# Antibody mutations against an IS6 family transposase

Target, an IS6 family transposase from Enterobacterales: MNPFKGRHFQRDIILWAVRWYCKYGISYRELQEMLAERGVNVDHSTIYRWVQRYAPEMEKRLRWVLA

Starting antibody Fv, numbered sequentially along each chain: VH: QVQLVQSGAEVKKPGASVKVSCKGSGYIISDYAIHWVRQAPGQRLEWIGEIFALVDLIRYNQKFKGRVTLTVDISASTAYMELSSLRSEDTAVYYCARYDLFTFNFDIWGQGTLVTVSS VL: DVVMTQSPLSLPVTPGEPASISCRSSQSVQDSYGNNLLNWYLQKPGQSPQLLIYGASNRFSGVPDRFSGSGSGTDFTLKISRVEAEDVGVYYCMQDDTSTITFGQGTKVEIK

In silico complex, binder last:
Amino acid sequence: MNPFKGRHFQRDIILWAVRWYCKYGISYRELQEMLAERGVNVDHSTIYRWVQRYAPEMEKRLRWVLA
Amino acid sequence: QVQLVQSGAEVKKPGASVKVSCKGSGYIISDYAIHWVRQAPGQRLEWIGEIFALVDLIRYNQKFKGRVTLTVDISASTAYMELSSLRSEDTAVYYCARYDLFTFNFDIWGQGTLVTVSS
Amino acid sequence: DVVMTQSPLSLPVTPGEPASISCRSSQSVQDSYGNNLLNWYLQKPGQSPQLLIYGASNRFSGVPDRFSGSGSGTDFTLKISRVEAEDVGVYYCMQDDTSTITFGQGTKVEIK
């Protein structure tokens, strides 16, 4: 299932990518490929920047959501 | 069309607080980070901070930490910046700007809000 | 904080002639993937800033091709191949480091 069907909201795309990175340790290149398969074309360096910028706080929130 | 419309000019005395609003239309405000930037007369643009609503992610320029509070009212499609303990050097035009997290830039700016702090 | 230094600060130009603006950062704004997190904005008289160039060299949608950006690391240049009257205003470079966003002093471009 494509979780980004319809409009592509930056928030949802970033949350999805950071969740996979934080929970499963998926590499930025693999995340790039996964997003491309879902119609979202971003470079893996963009994903790196999202993680650097947002992951510490999002990791705390993801732990609560995934419990 | 996507736009950010800010509240009107304010005149404040030193020691007071000001709360500037930034209403987004044409998009869902919680889908993007909103940044705040100011420009004092004759000076460069100065970054104040960022809020990414629904993630509750807030970053502040250390210069303003402790005096600035960023919030978003999602139901009103409005972001707010509150600056406390105002000084004369806080006189500036305050801008909100939408940040594109795919290309890392400010693609949409509000019209600016002049805040004047004078005795 | 990363200090951004622009030169010149004032740039009177004749319409139809080229213009060049330099921006230097106090440390590299290049990330570990080689991307330069450097943007250029134009603030026309009485207006809010508008994006011209992002990632050092990428023109934003709708920006005329007479604008070009170049450079890497610490040294960046914005060029206008043929200045038009609508190009007057103050040009700012901006770096987007992970800690604090900072801007240059601005370069005021005006018709002489």

Every structure and change in binding described here is predicted, not measured.

## Variant 1

Combining heavy-chain Y32R, L57N and F102L with light-chain D96S weakens the modelled interaction. In the parent sequence, heavy-chain F102 in CDR-H3 nestles against target Q10, I13, V42 and W50, while heavy-chain Y32 meets target Q10 and heavy-chain L57 meets target Y54 and E57. Light-chain D96 forms a salt bridge with target R53. The variant has no reliable pose, but lost aromatic surface and lost charge are plausible costs.

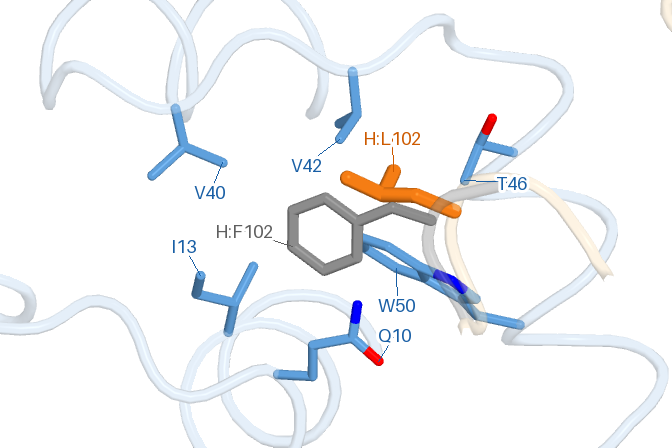
Heavy-chain F102L overlaid on the parent pose near target Q10, I13, V42 and W50, with the old side chain gray, the new one orange and the target blue. These views use one predicted model apiece and draw its polar contacts as dashes; only those that persist from model to model count as bonds in the text.

## Variant 2

With heavy-chain L54I and L101F plus light-chain S32T and Y33T, the modelled interaction gets weaker. Heavy-chain L54 originally touches target R11. Heavy-chain L101, in CDR-H3, lies against target I14 and Y54, with backbone hydrogen bonds to Q10 and W50. Light-chain Y33 covers target H44, S45 and Y48, and its neighbour S32 grazes Y48. The new contacts are uncertain; phenylalanine may crowd its site, and threonine may cover less than tyrosine.

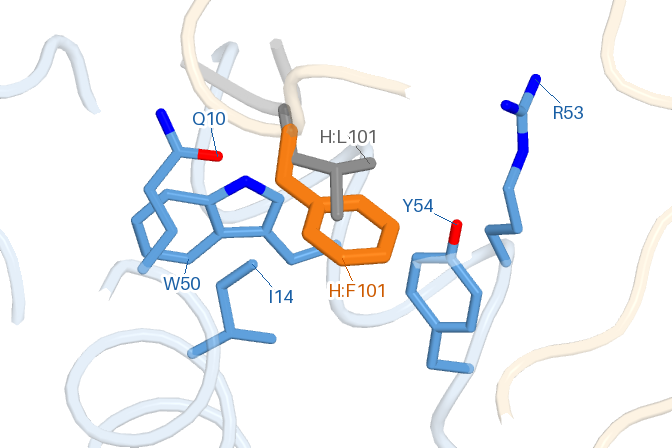
Heavy-chain L101F among target Q10, I14, W50 and Y54.

## Variant 3

Heavy-chain D56K in CDR-H2 and light-chain D31R in CDR-L1 make the modelled interaction weaker. The original aspartates form salt bridges with target R61 and R49, respectively. Both mutations put positive charge where an arginine is waiting, so repulsion is a reasonable inference, although the variant cannot be placed with confidence.

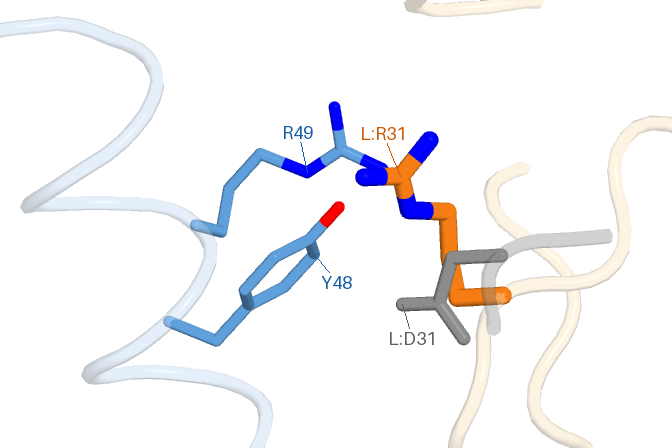
Light-chain D31R overlaid on the parent pose beside target Y48 and R49.

## Variant 4

Heavy-chain Y32H, F102V and F104N come with light-chain D97E, and the modelled interaction weakens. In the parent, heavy-chain F104 rests on target T46, R49, W50 and R53, sharing W50 with heavy-chain F102. Heavy-chain Y32 touches target Q10, while light-chain D97 only brushes target R49. No dependable pose emerges, but removing both CDR-H3 phenylalanines probably strips away packing around the tryptophan.

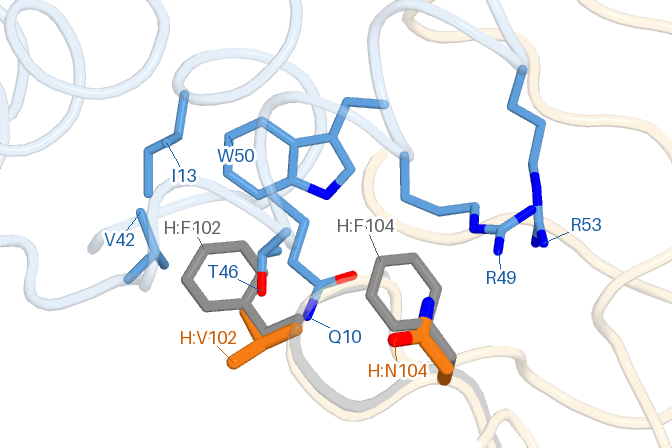
Heavy-chain F102V and F104N overlaid on the parent pose around target I13, T46, R49 and W50.

## Variant 5

Heavy-chain F52I, D100S and L101F, together with light-chain D96K, give a weaker modelled interaction. Beforehand, heavy-chain F52 contacts target R11 and Y54, heavy-chain D100 hydrogen-bonds to target Q10, and heavy-chain L101 adjoins target I14 and Y54. The resulting arrangement is unresolved. Replacing light-chain D96 in CDR-L3 with lysine could turn attraction to target R53 into repulsion, though any of the mutations may contribute.

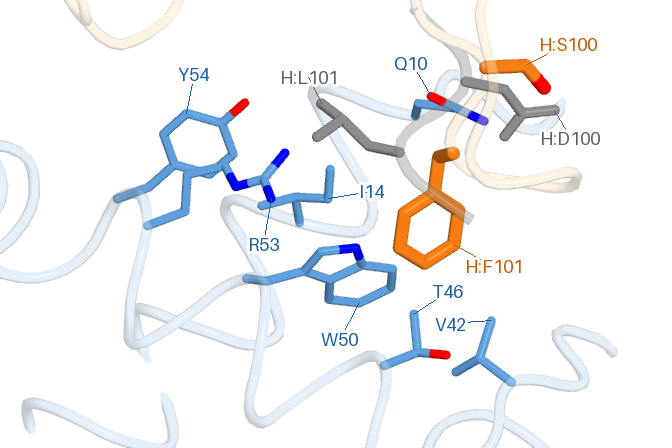
Heavy-chain L101F and D100S overlaid on the parent pose near target Q10, I14, W50 and Y54.

## Variant 6

Pairing heavy-chain V55I with F104Y leaves the modelled interaction weaker. Heavy-chain V55, in CDR-H2, sits against target L15 and M58 and makes a backbone hydrogen bond to R61. Heavy-chain F104 lies along the target helix carrying R49 and W50, where an added hydroxyl might lack room or a partner. Without a trustworthy pose, the cause stays open.

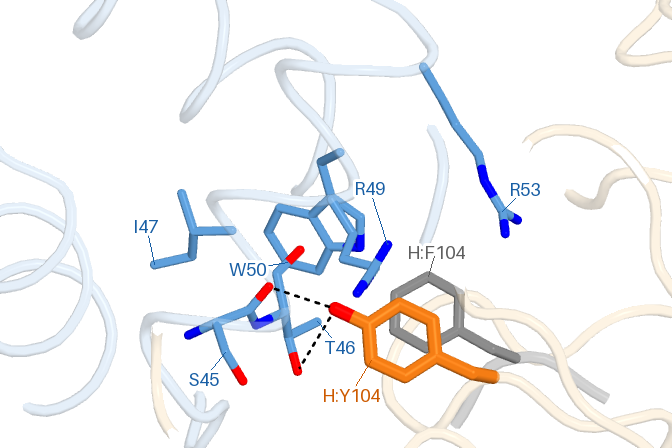
Heavy-chain F104Y against target T46, R49, W50 and R53.

## Variant 7

After heavy-chain E50K and light-chain L37E, the modelled interaction is weaker. Heavy-chain E50 in CDR-H2 originally touches and hydrogen-bonds to target Y54, and light-chain L37 in CDR-L1 leans on target R49. Glutamate beside arginine looks attractive, but arginine also has a hydrocarbon stem that suits nonpolar neighbours. That packing or the hydrogen bond may be lost; the new geometry is too uncertain to say.

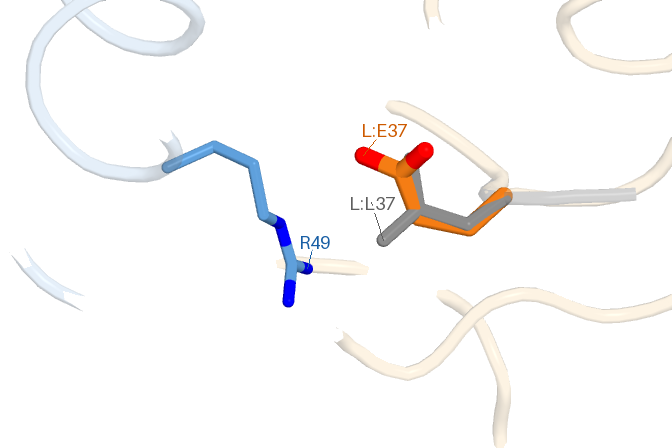
Light-chain L37E overlaid on the parent pose beside target R49.

## Variant 8

Heavy-chain Y32R, L57Q and Y99D, along with light-chain Y33R, weaken the modelled interaction. In the parent, these heavy-chain positions respectively touch target Q10, rest on Y54 and E57, and hydrogen-bond to R53. Light-chain Y33 spreads over target H44, S45 and Y48. The variant's placement is unclear, but charged side chains may be poor substitutes for the tyrosines' shape.

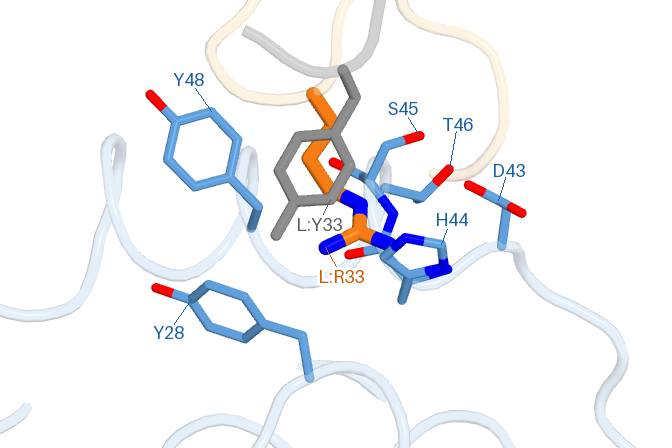
Light-chain Y33R overlaid on the parent pose near target H44, S45 and Y48.

## Variant 9

The CDR-H3 mutations heavy-chain L101K and F104D yield a weaker modelled interaction. The original side chains cover a surface that includes target I14, W50 and Y54. Burying charges there would mean shedding their bound water, a likely penalty even with arginines nearby, although no reliable structure confirms it.

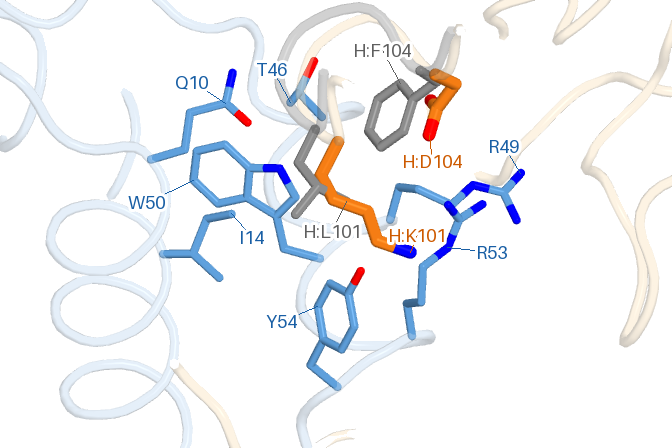
Heavy-chain L101K and F104D overlaid on the parent pose among target I14, R49, W50 and Y54.

## Variant 10

With heavy-chain V55I and L101N, the modelled interaction gets stronger. Heavy-chain N101 keeps the backbone hydrogen bonds to target Q10 and W50 and the contacts with I14 and Y54, while adding packing against W50 and a hydrogen bond to Y54. A compact, neutral amide appears to suit this partly polar site.

Heavy-chain I55 retains target L15 and M58 and reaches Y54, but loses the backbone bond to R61. Heavy-chain F52 also gains contact with target I14. V55I appeared in variant 6 with the opposite outcome, which shows how much accompanying mutations matter. Both mutations enter the parent sequence.

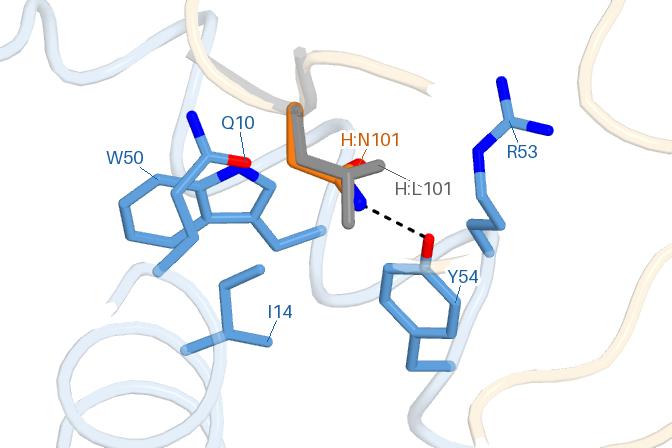
Heavy-chain L101N among target Q10, I14, W50 and Y54.

## Variant 11

Heavy-chain E50I, F52T and N101Y, plus light-chain Y33N, make the modelled interaction much weaker. In this parent, heavy-chain E50 only skims target R53 and Y54, but heavy-chain F52 engages target R11, I14 and Y54, and light-chain Y33 covers target H44, S45 and Y48. The new pose is uncertain. Losing both rings while replacing the hydrogen-bonding amide of heavy-chain N101 with a bulky tyrosine could explain the large drop.

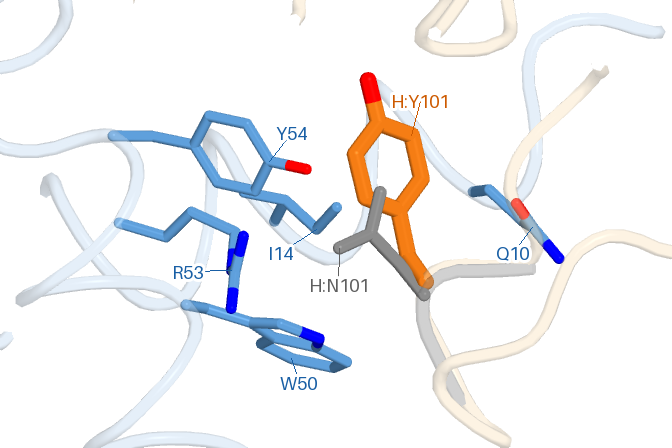
Heavy-chain N101Y near target Q10, I14, W50 and Y54.

## Variant 12

Heavy-chain L57V in CDR-H2 and light-chain S32P in CDR-L1 strengthen the modelled interaction. Where the parent's leucine meets only target Y54, valine meets Y54 and E57. Proline settles against target Y48, which serine merely grazed, and may also stiffen the loop. Elsewhere, heavy-chain E50 regains its packing and hydrogen bond with target Y54, and light-chain T98 regains contact with target R49. The benefit cannot be divided between the mutations, and both are carried forward.

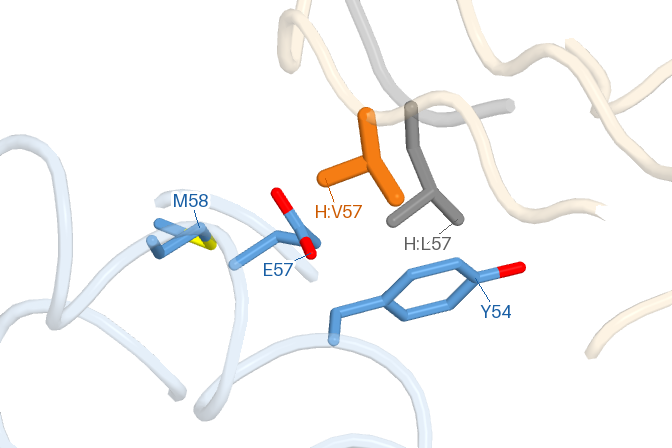
Heavy-chain L57V beside target Y54, E57 and M58.

## Variant 13

Under heavy-chain N101G and F104D, the modelled interaction becomes far weaker. Glycine removes the side chain that hydrogen-bonds to target Y54, and aspartate replaces the ring lying on target T46, R49 and W50. No convincing pose is available, but CDR-H3 probably loses much of its fit around target W50.

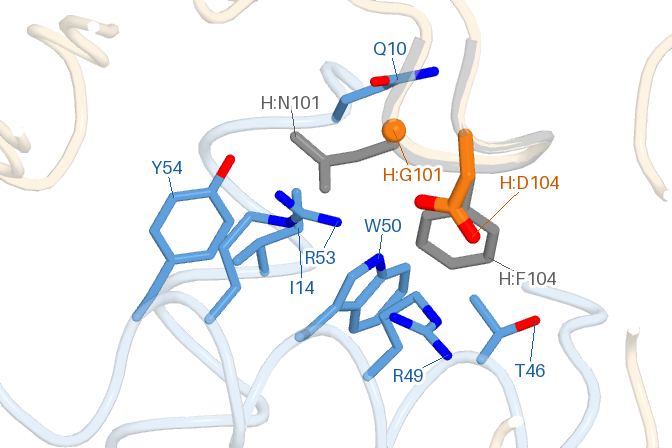
Heavy-chain N101G and F104D overlaid on the parent pose near target T46, R49, W50 and Y54.

## Variant 14

Heavy-chain A53D and L54G join light-chain L37M and D97L, and the modelled interaction grows stronger. In CDR-H2, heavy-chain G54 trades leucine's packing against target R11 for a backbone hydrogen bond, perhaps allowed by glycine's flexibility. Heavy-chain position 53 makes no persistent contact before or after.

Light-chain M37 still leans on target R49, and light-chain L97 still only brushes it. Heavy-chain R59 gains packing against target R53, while light-chain T98 loses its packing against target R49. No single mutation can take the credit, and all four pass into the parent sequence.

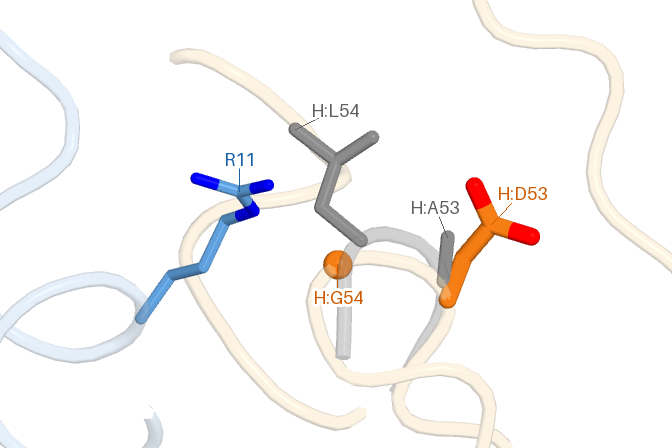
Heavy-chain L54G and A53D near target R11.

## Variant 15

Heavy-chain V57I, R59P and F102E with light-chain D96E weaken the modelled interaction greatly. Heavy-chain E102 keeps only target Q10, giving up the hydrophobic I13, V42 and W50, and heavy-chain I57 loses target Y54.

Light-chain E96 preserves the parent's salt bridge to target R49 but not that to R53. Target R53 also loses its contacts with heavy-chain Y99 and scarcely meets heavy-chain P59. A new salt bridge from heavy-chain E50 to target R53 and a backbone hydrogen bond from heavy-chain D53 to target R11 apparently fail to compensate.

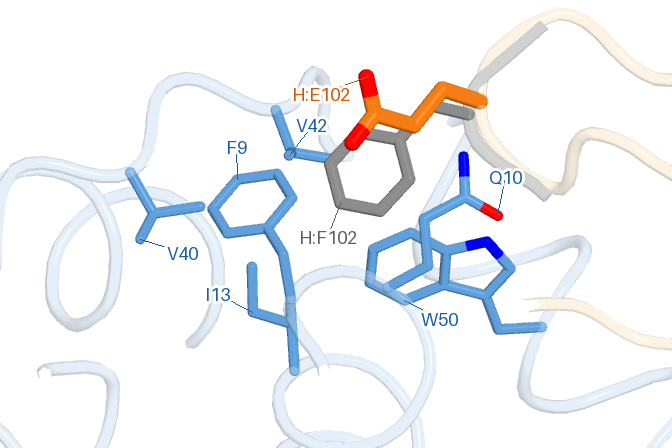
Heavy-chain F102E with target Q10, I13, V42 and W50.

## Variant 16

Heavy-chain D100H and light-chain Y33T produce a much weaker modelled interaction. Histidine in CDR-H3 preserves the hydrogen bond to target Q10, whereas threonine in CDR-L1 touches only target S45, losing H44 and Y48. The missing ring is the more visible explanation, though the loss of aspartate's charge may also matter.

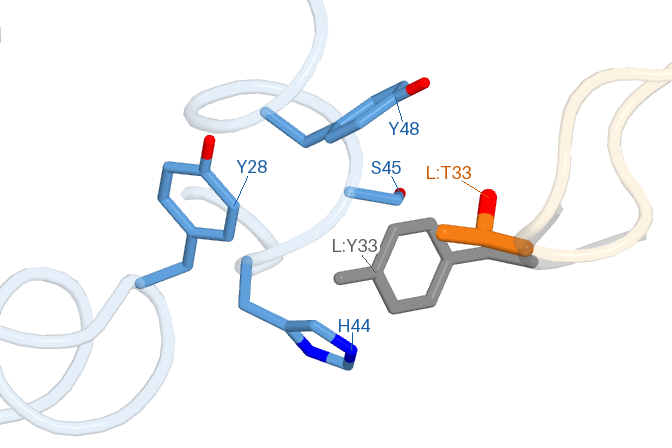
Light-chain Y33T beside target H44, S45 and Y48.

## What the predictions favor

Variant 14 is the best overall, with a modelled interaction far stronger than the starting design's. It carries heavy-chain A53D, L54G, V55I, L57V and L101N, and light-chain S32P, L37M and D97L.

Final sequence: VH: QVQLVQSGAEVKKPGASVKVSCKGSGYIISDYAIHWVRQAPGQRLEWIGEIFDGIDVIRYNQKFKGRVTLTVDISASTAYMELSSLRSEDTAVYYCARYDNFTFNFDIWGQGTLVTVSS VL: DVVMTQSPLSLPVTPGEPASISCRSSQSVQDPYGNNMLNWYLQKPGQSPQLLIYGASNRFSGVPDRFSGSGSGTDFTLKISRVEAEDVGVYYCMQDLTSTITFGQGTKVEIK

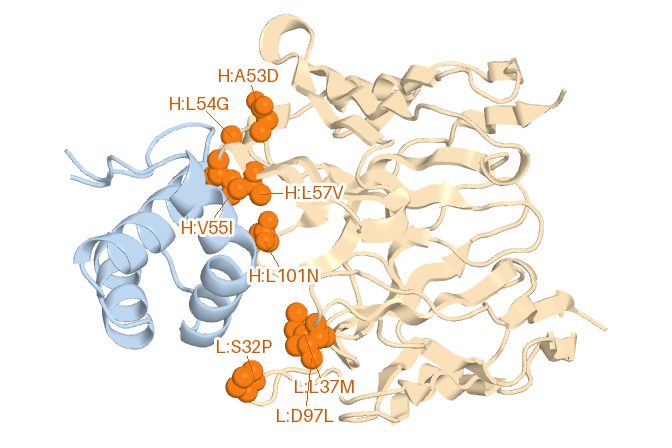
The final complex, with the target pale blue, the binder pale orange and side chains that differ from the start as orange spheres.

Because every variant combines mutations, preferences at individual positions are inferences. The predictions favor phenylalanines at heavy-chain 102 and 104, around target W50, and a compact, neutral asparagine at heavy-chain 101 that hydrogen-bonds to target Y54. They also favor nonpolar heavy-chain F52, I55 and V57 around that tyrosine, and glycine at heavy-chain 54 beside target R11. Light-chain P32 and Y33 suit the surface around target Y48, while aspartates at heavy-chain 56 and light-chain 96 complement target R61, R49 and R53.

The predictions argue against shrinking the aromatic side chains, placing charge at heavy-chain 101, 102 or 104, using a large ring or glycine at heavy-chain 101, and reversing the negative charges that face the target's arginines.